Designing a minibinder for an Lrp/AsnC family regulator

How can one small protein satisfy both a hydrophobic patch and the edge of a β-strand? This site on an Lrp/AsnC family transcriptional regulator from Pseudomonadota presents leucines to shield from water, backbone groups that need hydrogen-bond partners, and charged side chains around both. All structures and outcomes here are computed, and none is a laboratory measurement.

Target sequence: MTERLLDRTDLRILALLQSDGRMSHVEIAAKVGLSPSPCARRIRRLEKHGVVEKYTALVDPKRVGQNVLAFVQIKLERHTDEVIGQFRRMLAERPEVISAHAMTGEMDFLLRVVVPDLDALGRLTLHQLLKFPGVRDVRSSLVLETLKADTAIPLTAARA

Starting binder sequence: GEAEKERNVQKIVKLMEELLSLVLTSKEPVDIIVKFTDKVLGYHVTMIAKKELDENGETTHAYFQLTFRKIN

In silico complex, binder last:
């Protein structure tokens, strides 16, 4: 068996990191009942194995001039690997697209888009997304209010 | 050409702004569906704006959606 199991202490470390990713290893160790060296080794293991994917900051879009948040659904004409690959590369080049998912259902992709205003949304849609080869439909729904922001993954006894 | 395409983009954006403004600020119900074909840009365009209010004038539903579909 090559996969590693997360024990109770690992889950407690993850909970602290999800609450405050800048918490020091010393403080984490004290809270979970470890000396600093064993705690640091556990954290490094969680990072090395990708359980902790990365550390980053969350920025409020409106405070940096990104006033329009939209969920954009895309329908492709065809689902060939070539078309999907080209579309994936186009998405990677667009910083306005902050997430994208292949979806079950009528539409093929769901994008999360942040732009400064509706003019920018219209131009992204009409000049970039719709002009990309293979895109048939673009449907945008504007976010009126964010009721809950994504922050923490629920932690349960996980098995690989 | 390109100048006509740009004018049409600006008209579409202006219409989007007007409809969104109605959804955000109207004190009356809104139930508008705009559908048209822009042959210069090559798309069928649908814009849906809806707002529902309760008996106290409070918003119970607000909705704004834009759909562009390639002609053929």
């Amino acid at each position: 068996m090559t996969e590693r199991l997360l024990d109770r202490t690992d889950l407690r470390i993850l909970a602290l990191l999800q609450s405050d990713g800048r918490m020091s290893h010393v403080e984490i160790a004290a809270k979970v009942g470890l000396s600093p060296s064993p705690c640091a080794r556990r954290i490094r293991r969680l990072e090395k194995h990708g359980v902790v994917e990365k550390y980053t900051a969350l920025v409020d879009p409106k405070r940096v001039g990104q006033n329009v948040l939209a969920f954009v659904q895309i329908k492709l004409e065809r689902h060939t690997d070539e078309v999907i690959g080209q579309f994936r590369r186009m998405l990677a080049e667009r910083p306005e697209v902050i997430s994208a998912h292949a979806m079950t259902g009528e539409m093929d992709f769901l994008l999360r888009v942040v732009v400064p205003d509706l003019d920018a949304l219209g131009r992204l849609t009409l000049h970039q997304l719709l002009k990309f080869p293979g895109v048939r439909d673009v449907r945008s729904s504007l976010v009126l209010e964010t009721l809950k922001a994504d922050t923490a993954i629920p932690l349960t006894a996980a098995r690989a | 050409g390109e100048a006509e395409k740009e004018r049409n983009v600006q008209k579409i954006v202006k219409l989007m702004e007007e409809l969104l403004s109605l959804v955000l600020t109207s004190k009356e119900p809104v139930d508008i569906i705009v559908k048209f074909t822009d042959k210069v840009l090559g798309y069928h365009v649908t814009m849906i704006a809806k707002k529902e209010l309760d008996e106290n004038g409070e918003t119970t539903h607000a909705y704004f959606q834009l759909t562009f579909r390639k002609i053929n």

The binder has 72 residues, so every higher residue number below belongs to the target. Its first helix lies against the target's Leu118, Asp119 and Leu126, while its third strand pairs with the target's backbone at Arg136, Val138 and Ser140. Each variant is made from, and compared with, the best design so far, called the incumbent.

1. Q: Would L24F with R69K be expected to raise or lower binding relative to the starting design? A: Neither; predicted binding is about the same. In the first helix, Phe24 rests against the target's Leu144, which leucine only grazed. In the third strand, Lys69 keeps arginine's contact with Asp137 but sits near the positive Arg139. Other contacts shift without net benefit, and neither mutation is kept.

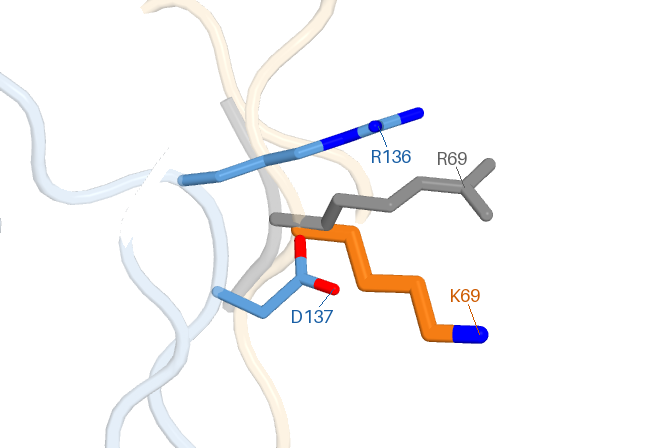
R69K beside Arg136 and Asp137, with the old side chain gray, the new one orange and target residues blue. The close-ups each come from a single predicted structure, whose polar contacts are dashed; the discussion ignores those that don't recur across predictions.

2. Q: Do L66K and F68R together hurt binding? A: Yes, predicted binding falls sharply. In the incumbent's third strand, Leu66 lies against the target's Ser140, and Phe68 covers Thr125, Leu126 and Leu130. The variant cannot be placed reliably on the target. Burying two positive charges is a plausible cause, though their effects cannot be separated. Both are discarded.

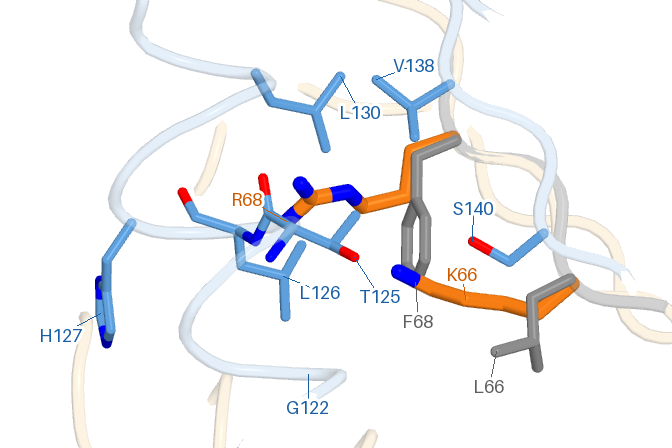
F68R and L66K overlaid on the incumbent's pose, near target residues including Thr125, Leu126, Leu130 and Ser140.

3. Q: If we introduce F68V, should we expect the binder to improve? A: No, expect no meaningful change. Valine gives up the target's Thr125 but still meets Leu126 and Leu130, and the backbone hydrogen bond to Val138 survives. A smaller hydrophobic group apparently suffices here. The incumbent stays.

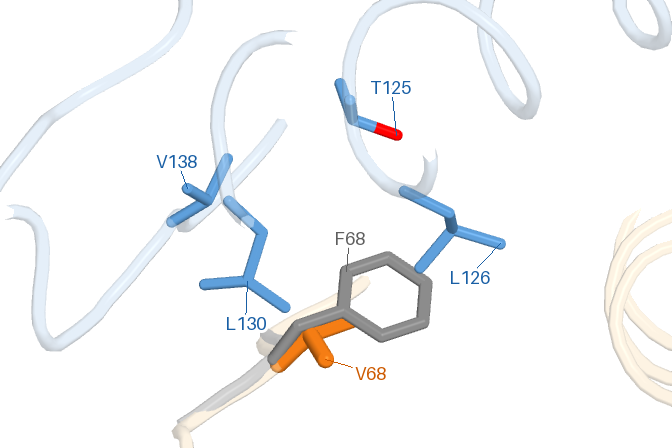
F68V with target residues Thr125, Leu126, Leu130 and Val138.

4. Q: In what direction, if any, would I12M with R69G move binding? A: Predicted binding stays put. In the helix, Met12 settles against the target's Leu126, which isoleucine hardly reached, while the binder's Val9 shifts from Leu126 to Arg123. Gly69 loses most of arginine's contact with Asp137. The changes may cancel or may each matter little; neither is retained.

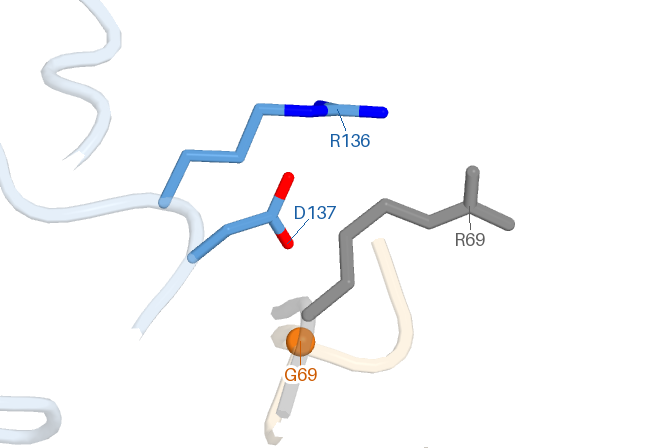
R69G with target residues Arg136 and Asp137.

5. Q: Should we prioritize R69K alone when choosing binders to make? A: There is no particular reason to, as computed binding is essentially unchanged. Lysine preserves both the positive charge and the contact with the target's Asp137. Together with the glycine variant, this suggests a tolerant position. Arg69 remains.

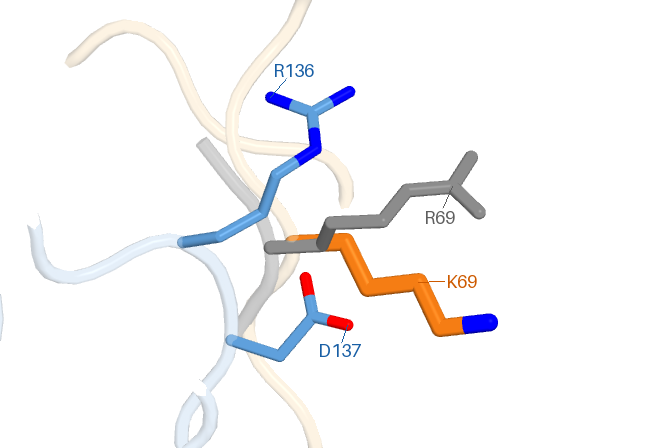
R69K with target residues Arg136 and Asp137.

6. Q: Is the variant carrying Y43A and T67R a tighter or a looser binder than the incumbent? A: Much tighter, by prediction. In the second strand, Tyr43 lay against the target's Leu126 and Leu130, whereas alanine only brushes Leu130. In the third, Arg67 still touches the target's Arg139 but trades threonine's hydrogen bond for an encounter between like charges. These look like losses and do not explain the gain. Elsewhere, however, the binder's Leu41 backbone gains a hydrogen bond to Lys131, Lys70 gains one to the Phe132 backbone, and Arg69 meets Arg136. Perhaps the binder seats better overall. Neither mutation can be credited alone, and both enter the new incumbent.

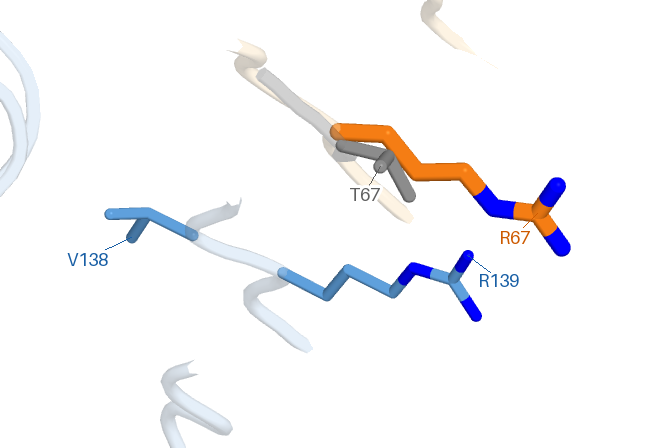
T67R with target residues Val138 and Arg139.

7. Q: Would V23I be expected to raise or lower binding? A: Neither; it would likely leave binding unchanged. This helix position makes no lasting contact with the target as either valine or isoleucine, so the extra carbon seems to have nothing to cover. Val23 stays.

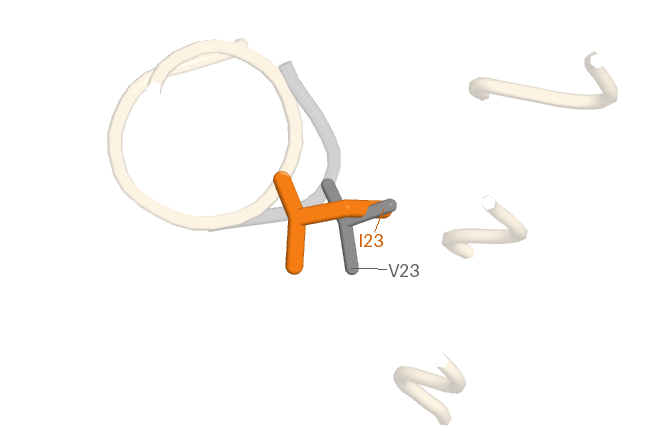
V23I, with no target residue near enough to draw.

8. Q: Does Q10K hurt binding? A: No, modelled binding is essentially unchanged. Gln10, in the helix, hydrogen-bonds to the target's Asp119. Lysine loses that bond and approaches the positive Arg123, yet pays no evident price, perhaps because water can satisfy these polar groups. The mutation is not kept.

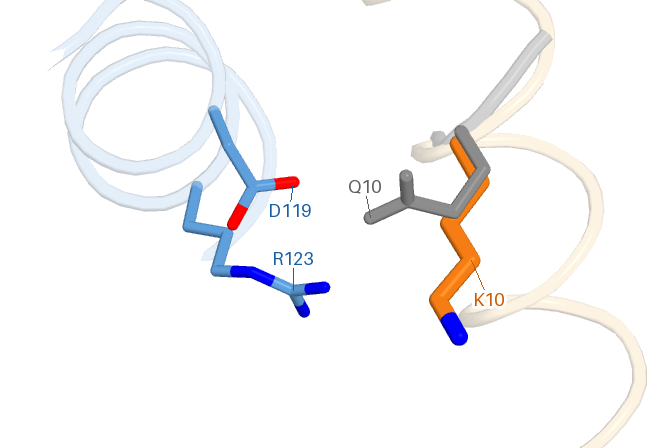
Q10K with target residues Asp119 and Arg123.

9. Q: If we introduce F68Q, should we expect improvement? A: No, expect about the same binding. Glutamine maintains contact with the target's Leu126 and Leu130, keeps the backbone pairing with Val138, and hydrogen-bonds to Thr125. That bond may offset the cost of placing an amide beside leucines. Phe68 remains.

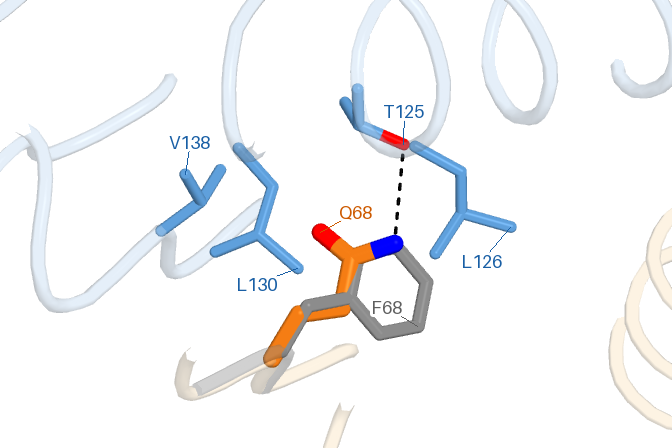
F68Q with target residues Thr125, Leu126, Leu130 and Val138.

10. Q: In what direction, if any, would V13H move binding? A: Downward, in the prediction. Val13 sits in the helix against the target's Asp119. Histidine keeps that contact, reaches Leu118 and hydrogen-bonds to the Asp119 backbone. Added contacts do not explain a decline; fitting a larger polar ring and stripping its water may cost more than they return. Val13 stays.

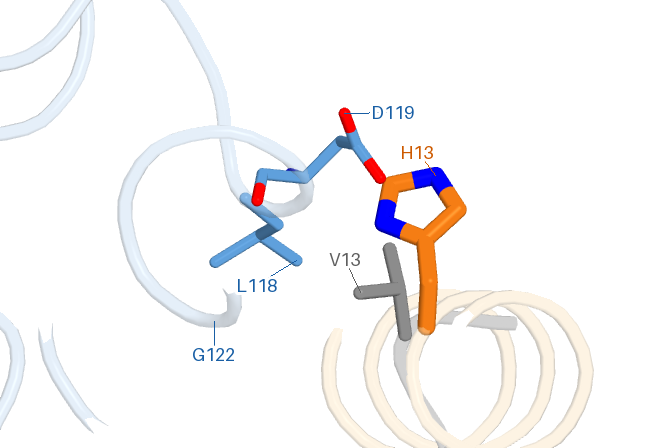
V13H with target residues Leu118, Asp119 and Gly122.

11. Q: Should we prioritize E17P? A: No, predicted binding drops steeply. Both glutamate and proline touch the target's Leu118, so the likelier cause lies within the binder. Proline lacks the backbone NH that a helix needs for hydrogen bonding, and probably strains this one. It is discarded.

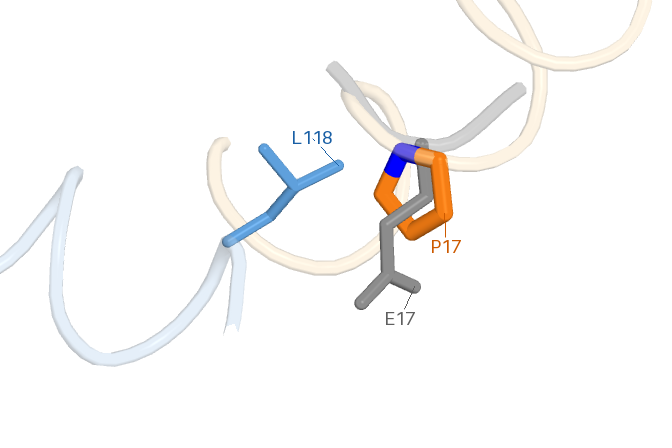
E17P with target residue Leu118.

12. Q: Is the F64L variant a tighter or a looser binder? A: Neither; its predicted affinity roughly matches the incumbent's. Phe64, in the third strand, leans on the target's Leu142, while leucine only skims Ser140, Ser141 and Leu142. The ring's contact appears dispensable, but with nothing gained, Phe64 stays.

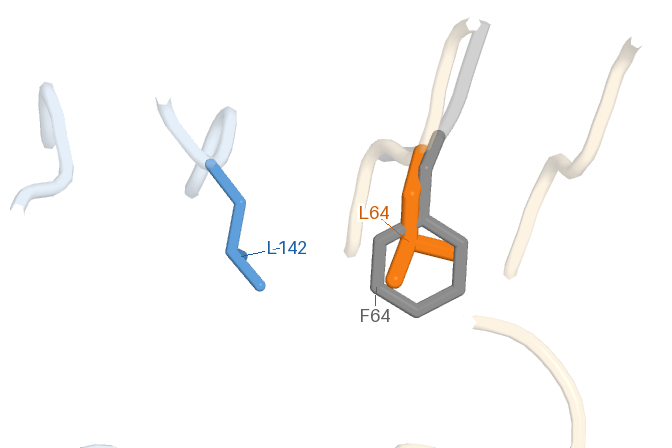
F64L with target residue Leu142.

13. Q: Would E17F with V40D be expected to raise or lower binding? A: Lower it, most likely. Phe17 meets the target's Leu118 as glutamate did. In a binder loop, Val40 lightly touched Lys131, and aspartate forms no stable contact there despite its complementary charge. These small contact changes do not reveal which mutation is responsible. Both are dropped.

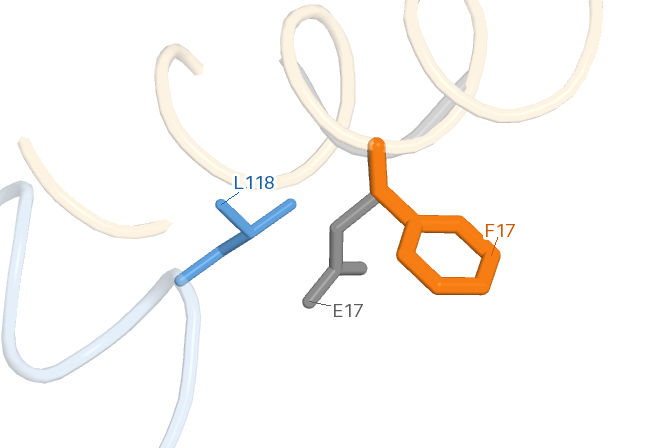
E17F with target residue Leu118.

14. Q: Do E17M and K70F together hurt binding? A: Yes, the predicted loss is large. Lys70, in the third strand, hydrogen-bonds to the target's backbone at Leu130, Phe132 and Val135, while Glu17 touches Leu118. The variant has no trustworthy bound structure. A phenyl ring cannot donate lysine's hydrogen bonds, which makes K70F a reasonable suspect, but E17M may contribute. Neither is kept.

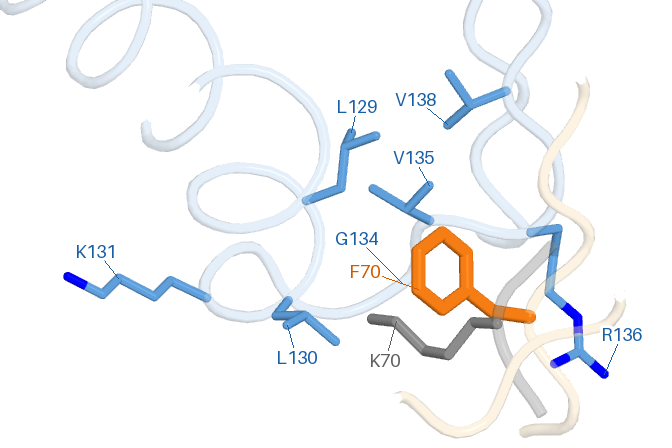
K70F with target residues including Leu130, Lys131, Val135 and Arg136.

15. Q: If we introduce V9F, should we expect improvement? A: Yes, better binding is expected. In the incumbent, Val9 rests on the target's His127. Phenylalanine extends from the binder's helix across Asp119, Gly122, Arg123, Leu126 and His127. Because Gly122 has no side chain, it plausibly leaves a hollow for the ring. Although the binder's Ile12 loses contact with Leu126, and Arg69 with Arg136, this variant becomes the incumbent.

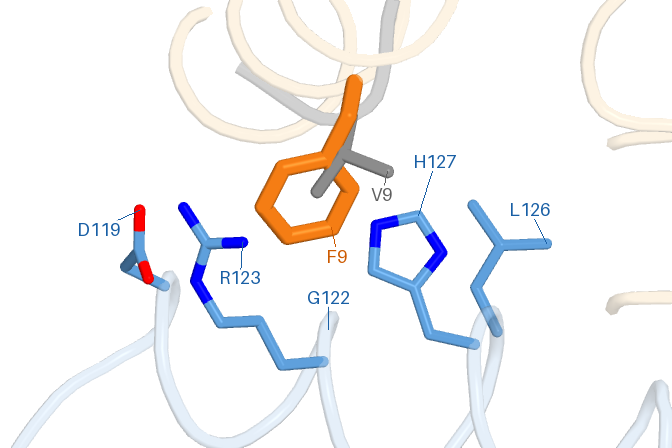
V9F with target residues Asp119, Gly122, Arg123, Leu126 and His127.

16. Q: In what direction, if any, would L66V move binding? A: Upward, by prediction. Valine gives up leucine's packing against the target's Ser140 but holds the backbone hydrogen bond, and the binder's Leu41 now reaches Leu126. Side chains branched at the β-carbon favor strands, so valine may steady the pairing or allow a closer fit. L66V is carried forward.

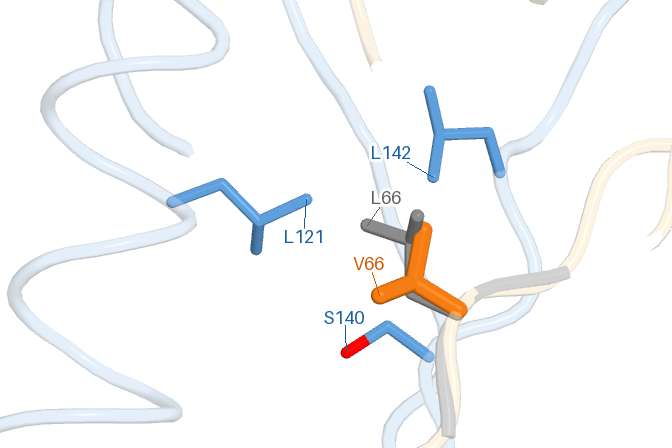
L66V with target residues Leu121, Ser140 and Leu142.

17. Q: Should we prioritize F68N? A: No, computed binding falls. Asparagine retains the target's Leu126, Leu130 and Val138 as partners but misses Thr125, and the binder's Ile12 replaces Leu41 against Leu126. It may suffer from being polar, unlike valine, yet too short for glutamine's compensating hydrogen bond, although those two were tested on earlier incumbents. Phe68 stays.

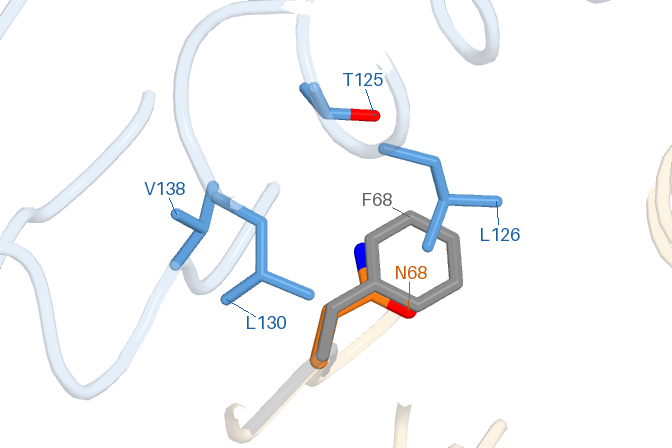
F68N with target residues Thr125, Leu126, Leu130 and Val138.

18. Q: Is the L20F variant a tighter or a looser binder? A: Neither; modelled affinity is about equal. Leu20, in the helix, already covers the target's Leu118 and Leu142. Phenylalanine adds Leu144, which the binder's Val23 now also touches. As in the L24F variant, reaching Leu144 brings no clear benefit. Leu20 remains.

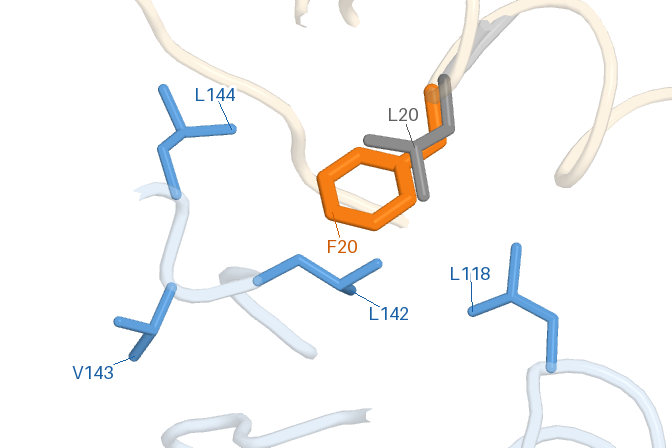
L20F with target residues Leu118, Leu142, Val143 and Leu144.

19. Q: On the present incumbent, would Q10K be expected to raise or lower binding? A: Neither; predicted binding holds steady. This time lysine replaces glutamine's hydrogen bond with a salt bridge to the target's Asp119, but it still lies near Arg123. With or without that bridge, the exchange seems to matter little. Gln10 stays.

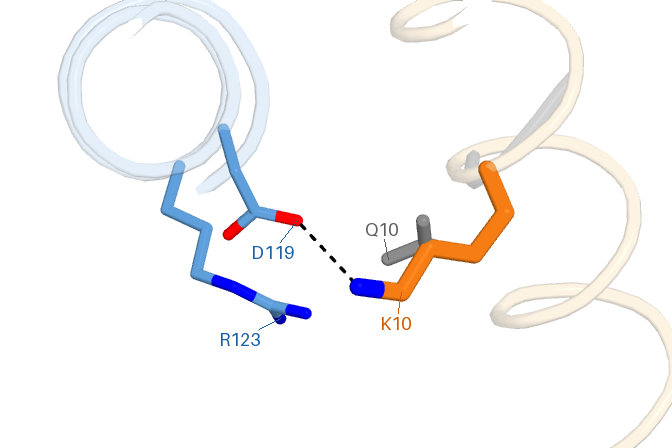
Q10K with target residues Asp119 and Arg123.

The best design overall is variant 16, carrying V9F, Y43A, L66V and T67R. Its interface is modelled with confidence, and it is predicted to bind far better than the start.

Final binder sequence: GEAEKERNFQKIVKLMEELLSLVLTSKEPVDIIVKFTDKVLGAHVTMIAKKELDENGETTHAYFQVRFRKIN

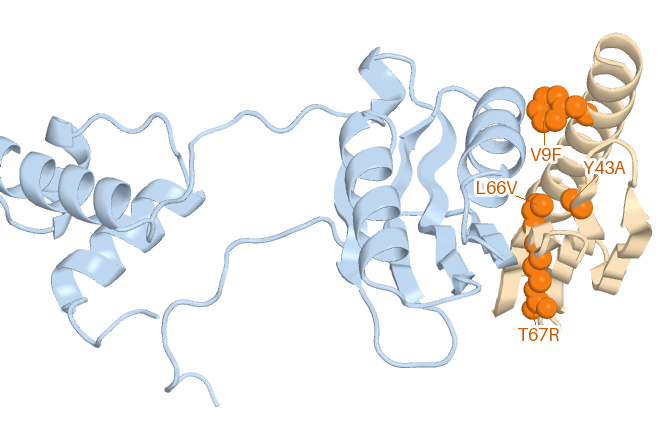
The final complex, with the target pale blue, the binder pale orange and side chains that differ from the start as orange spheres.

What, then, does this target want? The predictions favor a binder strand whose positions 64, 66, 68 and 70 pair with the target's backbone at Leu142, Ser140, Val138 and Arg136. They prefer valine to leucine at 66 and support keeping Lys70 to hydrogen-bond with the target's backbone around Phe132. Position 68 suits a hydrophobic side chain, or a glutamine that reaches Thr125. Ala43 and Arg67 are favored as a pair, with the binder's Leu41 loop against Leu126 and Lys131.

On the binder's helix, the predictions favor an aromatic ring at 9 over the target's Gly122 and a compact valine at 13, while Met16, Glu17 and Leu20 cover Leu118. They argue against proline within that helix, histidine at 13, asparagine at 68 and positive charges at 66 and 68 together. Every variant replacing Glu17 fares worse, though only proline is tested alone. Extra contact with the target's Leu144, or a salt bridge to Asp119, earns no clear predicted gain.